# Tuning a nanobody against a Bacteroidales nucleotidyltransferase domain

The target was a Bacteroidales protein containing a polymerase beta nucleotidyltransferase domain, and the binder was a nanobody.

Target sequence: MNSILWDKYGLSVANGKRITDILSQFAEVREAILFGSRAKGNYKPGSDVDLAVKGPISKDVLSALLTAFEDSILPYFFDVVIYEHITNKALKEHIDRVGISIYKPFITFS

Starting nanobody: EVQLLESGGGLVQAGDSLRLSCAASGRSISDLRTGWFRQAPGKEREFVAAIKGKRGRTYYADSVKGRFTISRDNAKNTVYLQMNSLKPEDTAIYYCAAKDRYLNRDINFEVKFQYWGQGTQVTVSS

Here is the predicted structure of the unmutated complex.
Amino acid sequence: MNSILWDKYGLSVANGKRITDILSQFAEVREAILFGSRAKGNYKPGSDVDLAVKGPISKDVLSALLTAFEDSILPYFFDVVIYEHITNKALKEHIDRVGISIYKPFITFS
Amino acid sequence: EVQLLESGGGLVQAGDSLRLSCAASGRSISDLRTGWFRQAPGKEREFVAAIKGKRGRTYYADSVKGRFTISRDNAKNTVYLQMNSLKPEDTAIYYCAAKDRYLNRDINFEVKFQYWGQGTQVTVSS
Repeated sequence: MNSILWDKYGLSVANGKRITDILSQFAEVREAILFGSRAKGNYKPGSDVDLAVKGPISKDVLSALLTAFEDSILPYFFDVVIYEHITNKALKEHIDRVGISIYKPFITFS
Repeated sequence: EVQLLESGGGLVQAGDSLRLSCAASGRSISDLRTGWFRQAPGKEREFVAAIKGKRGRTYYADSVKGRFTISRDNAKNTVYLQMNSLKPEDTAIYYCAAKDRYLNRDINFEVKFQYWGQGTQVTVSS
């Protein structure tokens, strides 16, 4: 968990921690990037939490991750894509331009 | 293929209650993310309430929290919005909306909700 300003993205610190706690249950997730309206700062009440996840993530792992968010007490709908599988150029450019890394448990120092 | 039909709107006085219904066909509401939105004249459509997952977790806009309750009846394939302690500022067209749980953002990047009802008018006089 980082101490980046969760409230800048319309998320409480508590809900930010819940999000990263769920992500940490999936070793295949090596990084999660917030994108969409929350990352741009033009979110509204009810806006989705849009995540691009990086790593060797299978379809079964993605399904399990989405189910974990859906069954959680988090007061948001979650949309999750696997970054390495994106074929839509506009989506990839958007994530690259505005995406905010919110979870990267295996940071290499050097 | 999914169709949503709202009912239960009307003209009421401040402090009254109303219950809106959203009858779904084509898919089970337990497989959808379902919510209520509203749009007052001259304003953007705004989120009101949502119900998600098989456990039926709920969440609300701050402006209605404590006054409105979303629920669903899977046997009737219907989502409800119980609106208590209504205020004039609750006046709007109320829309039922739904989306697939696993919306493919790679194809539908800008689409937020896939299915919308026609809306039902709620008018709260002071």

The site on the target ran from a helix bearing L66, E70 and D71, through a loop containing P75, Y76 and F77, into a strand carrying D79. It also included the acidic D48 and D50 and a patch around T87, N88 and L91. Residues are numbered sequentially along each chain, without an antibody numbering scheme.

All structures were computed, so every effect on binding is a prediction rather than a measurement. Each variant was built from and compared with the template, the best design up to that point.

## CDR1 and CDR3 at the acidic surface and its edges

The first variant changed R to F at position 33 and Y to I at position 102, for a large predicted loss. In the template, binder R33 formed salt bridges with target E70 and D79, lay against F77 and hydrogen-bonded to the F78 backbone, while binder Y102 rested on target L66. The variant could not be placed reliably. Phenylalanine supplies neither charge nor hydrogen bonds, a plausible cause, though the two changes were not separated.

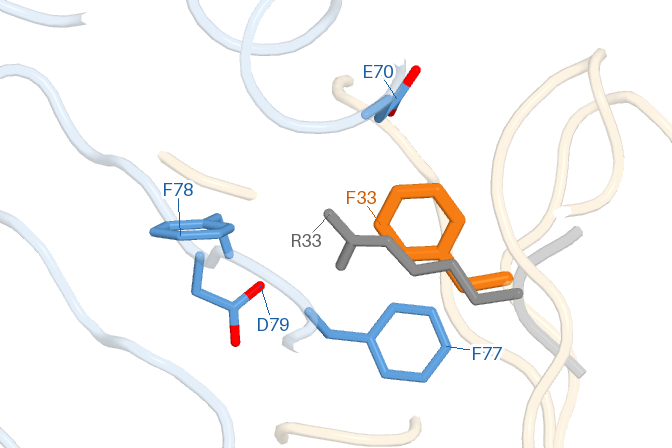
R to F at position 33 beside target E70, F77, F78 and D79, with the old side chain gray, the new one orange and target residues blue. These views use one predicted model apiece and draw its polar contacts as dashes; the text follows the consensus of the predictions, so the two can differ.

Changing K to R at position 99 was predicted to be neutral. Arginine kept the lysine's salt bridges to target D48 and D79, and binder R101 gained one to target E70. Either positive side chain appeared to suit this acidic spot, and the template kept K99.

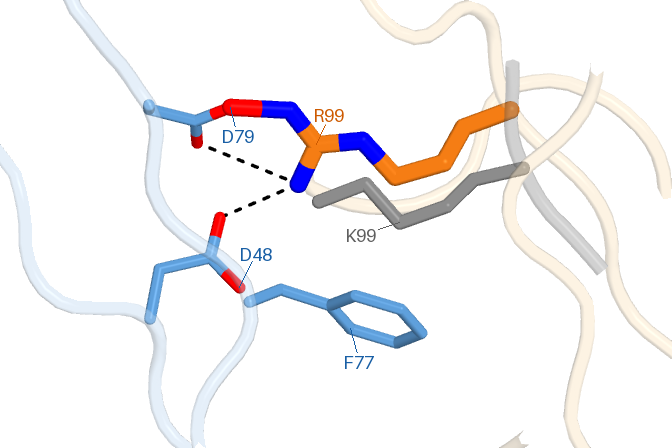
K to R at position 99, with target D48, F77 and D79.

With D to S at position 106, the ranking was essentially unchanged. The aspartate had hydrogen-bonded to target T87, whereas serine only grazed L91. That bond seemed to contribute little, perhaps because water could replace it.

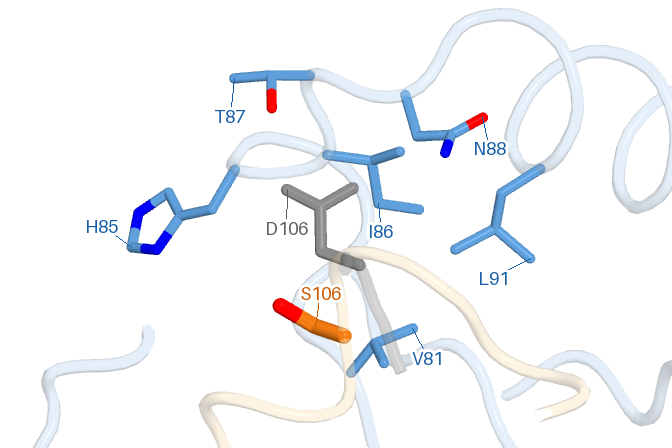
D to S at position 106, near target T87, N88 and L91.

Pairing Y to H at position 102 with D to A at position 106 ranked worse. The template's contacts from these positions, to target L66 and T87, could not be followed because the variant's placement was uncertain. Since serine had been tolerated at 106, the smaller, more polar ring at 102 was a possible but unconfirmed cause.

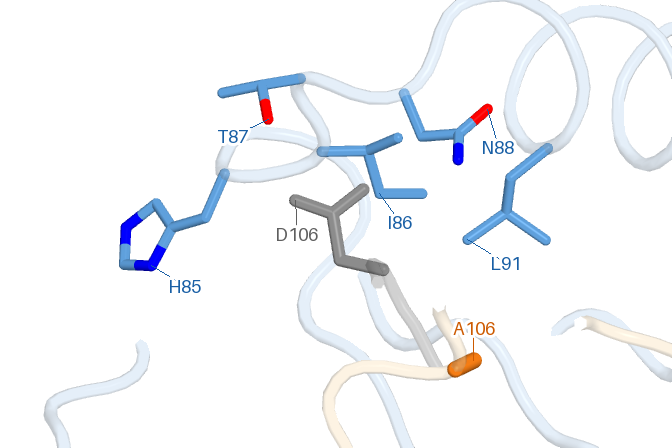
D to A at position 106, laid onto the template's pose near target T87, N88 and L91.

## CDR2 along the helix end and the F77 loop

A variant with K to R at position 52 was predicted to bind more weakly. Binder K52 had hydrogen-bonded to the backbone of target F69, L74 and Y76 while lying against E70 and F77. No dependable complex emerged with arginine. Charge was conserved, so shape was the likely problem: lysine's compact tip can nestle among backbone carbonyls where a broad guanidinium group may not fit.

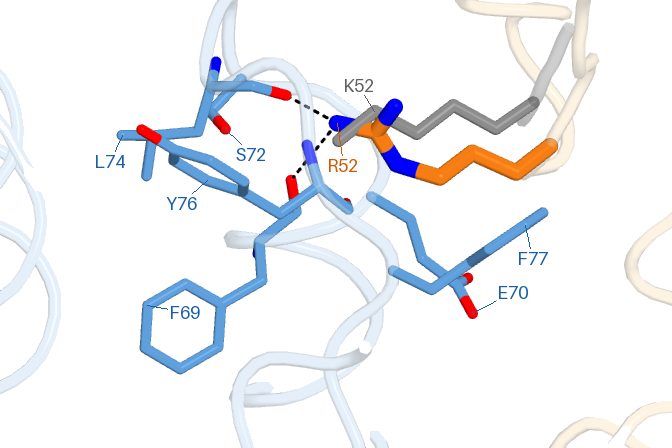
K to R at position 52, among target F69, E70, L74, Y76 and F77.

Changing G to F at position 53 and Y to R at position 59 ranked far worse. The backbone of binder G53 had bonded to target E70, and binder Y59 had covered target P75 and Y76 and bonded to the F77 backbone. The variant had no trustworthy binding mode. Either crowding at 53 or trading a ring for a charge at 59 might have been responsible.

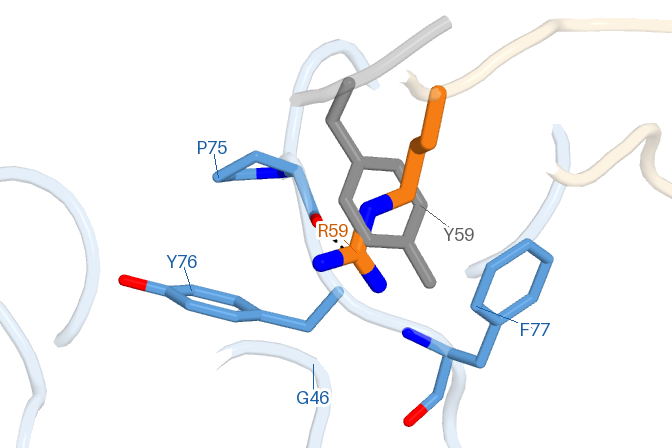
Y to R at position 59, with target P75, Y76 and F77.

On its own, Y to F at position 59 gave a predicted gain. Phenylalanine gave up the hydrogen bond to the target F77 backbone and lay against P75, Y76 and F77 together. This suggested that the loop's nonpolar surface favored a plain ring, and that the hydroxyl had not repaid the cost of shedding its water. F59 entered the template.

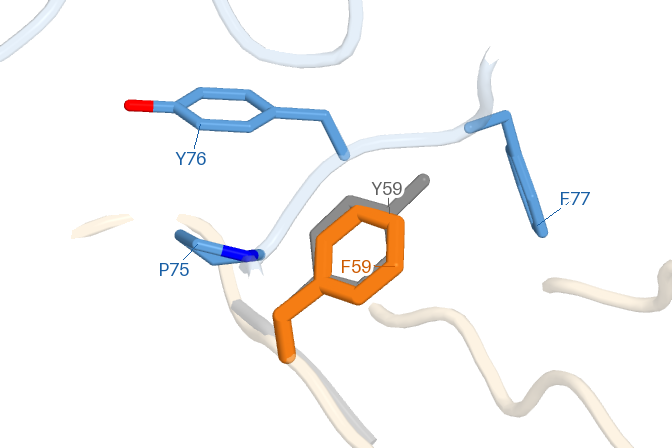
Y to F at position 59, against target P75, Y76 and F77.

## The CDR3 tip and the CDR2 edge

D to E at position 106 was predicted to make little difference. In the current template, the aspartate hydrogen-bonded to target T87 and N88. The longer glutamate held no lasting contact, although binder K112 gained a salt bridge to target D50 that may have compensated. D106 stayed.

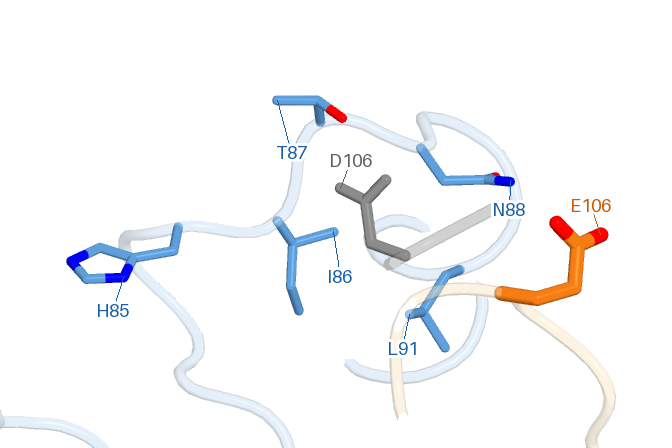
D to E at position 106, beside target T87, N88 and L91.

A large predicted loss followed G to D at position 53 with F to S at position 59. Binder G53 had only brushed target E70 and D71, while binder F59 covered the P75 to F77 stretch. The modelled complex was unreliable, but chemistry offered two explanations: aspartate brought negative charge toward acidic neighbors, and serine removed the ring.

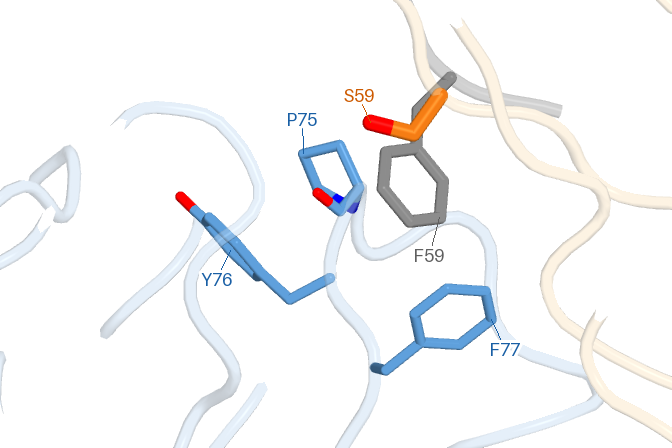
F to S at position 59, laid onto the template's pose at target P75, Y76 and F77.

Combining Y to W at position 102 with D to E at position 106 ranked level with the template. Binder Y102 had no consistent contact by this stage, and tryptophan reached target S63 and L66. Glutamate again lost the aspartate's hydrogen bonds, just skimming target N88 and L91. The added surface brought no net predicted benefit, and neither change was kept.

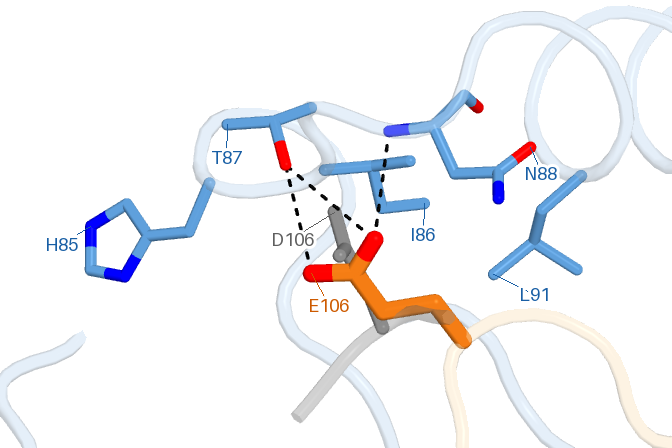
D to E at position 106, with target T87, N88 and L91.

G to V at position 53 together with N to P at position 108 produced a large predicted gain. Where glycine had merely brushed the helix, valine sat against target E70 and bonded to it through its backbone. Binder K52 exchanged its backbone partner on the target from Y76 to S72, and binder K54 lost a bond to target D71. Neither residue at 108 engaged the target consistently, though proline may have stiffened CDR3. The credit could not be divided, and both changes were carried forward.

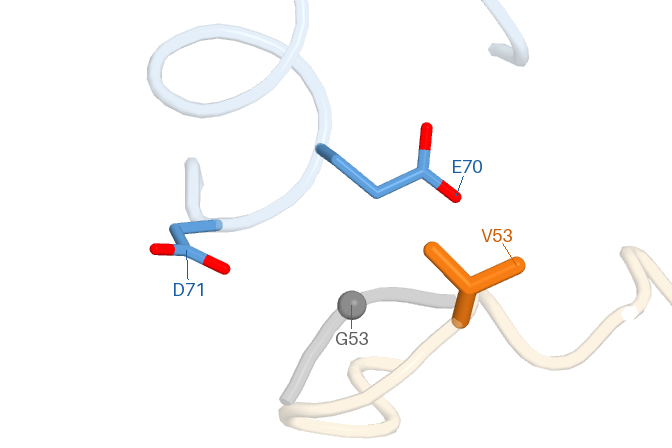
G to V at position 53, next to target E70 and D71.

## Both loops across the central face

The variant with K to H at position 99 and L to Y at position 103 was predicted to be deleterious. Binder K99 had paired with target D48 and leaned on F77, and binder L103 had lightly touched target L62, L66 and V80. Neither replacement maintained contact. Histidine is short and mostly uncharged, a likely poor substitute for lysine. New salt bridges from binder K112 to target D48 and D50 did not make up the difference.

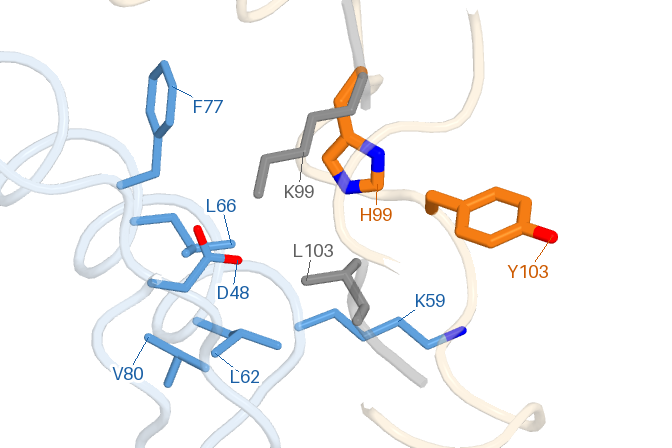
K to H at position 99 and L to Y at position 103, with target D48, L62, L66, F77 and V80.

With R to H at position 57 and I to F at position 107, the nanobody was predicted to bind more tightly. Histidine preserved arginine's bond to the target D71 backbone and its contact with S72 and I73. Phenylalanine extended isoleucine's glancing contact with target N88 to L91, and binder L103 settled against target S63. These small differences did not clearly explain the result. Both changes joined the template.

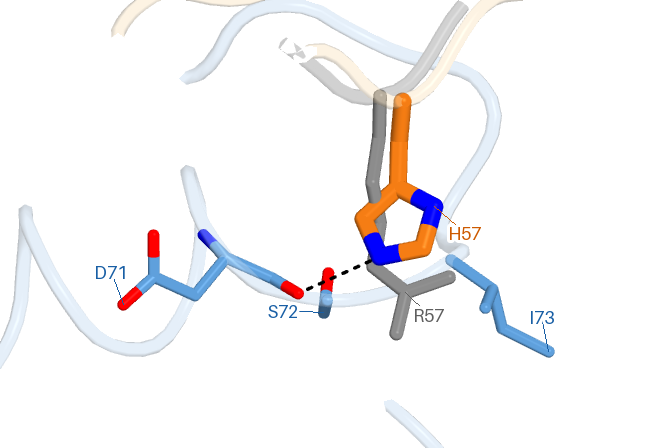
R to H at position 57, along target D71, S72 and I73.

Changing K to D at position 99 and E to Y at position 110 ranked far worse. Binder K99 had formed a salt bridge with target D48, and binder E110 had hydrogen-bonded to target S37 despite lying near the like-charged D50. Both replacements lost contact and the nanobody shifted, gaining a contact from Y102 but losing those of V53, R101 and L103. Charge reversal beside target D48 was a likely contributor.

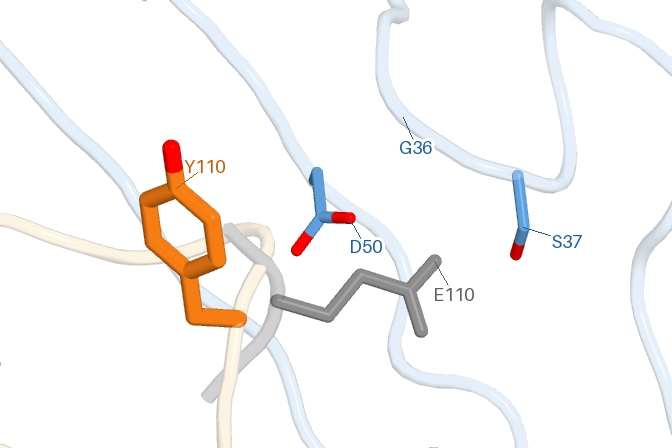
E to Y at position 110, near target G36, S37 and D50.

F to Y at position 59 with F to I at position 107 restored two starting residues and brought a large predicted loss. Tyrosine regained its bond to the target F77 backbone, while isoleucine lost phenylalanine's light contact with target N88 and L91. Binder K99 and Y102 gained contacts, but R101, L103 and N104 lost theirs along the target helix. The result agreed with the earlier preference for F59, without isolating the role of F107.

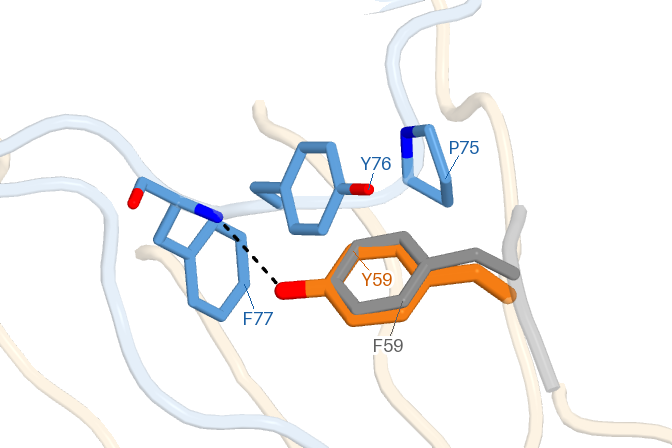
F to Y at position 59, with target P75, Y76 and F77.

I to T at position 51 with F to S at position 59 was predicted to be strongly deleterious. Binder I51 had only grazed target F77, whereas binder F59 covered P75, Y76 and F77. No credible placement was found. Every variant lacking an aromatic ring at 59 ranked far worse, although each also carried a second change.

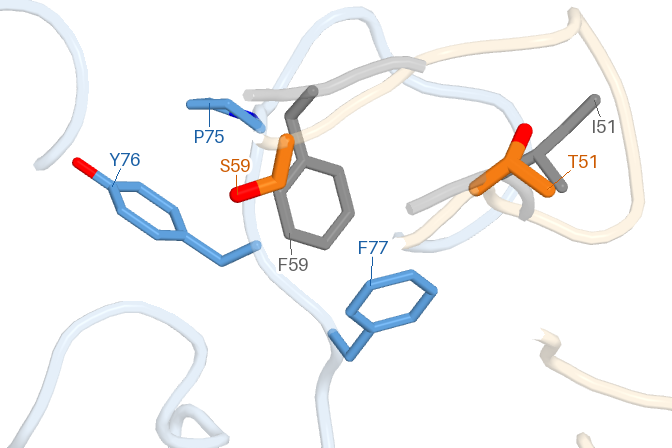
F to S at position 59 and I to T at position 51, with target P75, Y76 and F77.

## The whole interface

The best design carried V53, H57, F59, F107 and P108. It ranked far better than the start, and its interface was modelled with confidence.

Final nanobody: EVQLLESGGGLVQAGDSLRLSCAASGRSISDLRTGWFRQAPGKEREFVAAIKVKRGHTFYADSVKGRFTISRDNAKNTVYLQMNSLKPEDTAIYYCAAKDRYLNRDFPFEVKFQYWGQGTQVTVSS

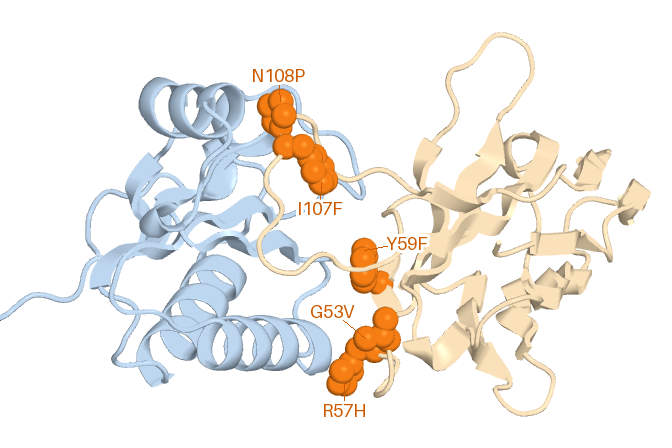
The final complex, with the target pale blue, the binder pale orange and side chains that differ from the start as orange spheres.

The predictions favored a binder that surrounded target F77 and the adjoining loop. That meant an aromatic ring at binder position 59, preferably phenylalanine, and lysine at 52 to reach the target backbone. The acidic surface was met by positive binder residues: R33 at target E70, lysine or arginine at 99 near D48, and R105, which was never varied, at D50 and D79. V53 with P108, and H57 with F107, were favored as pairs. Position 106 tolerated aspartate, serine or glutamate.

The predictions argued against arginine at 52. From combined changes only, they also argued against losing the positive charge at 33 or 99, removing the ring at 59, and placing phenylalanine or aspartate at 53.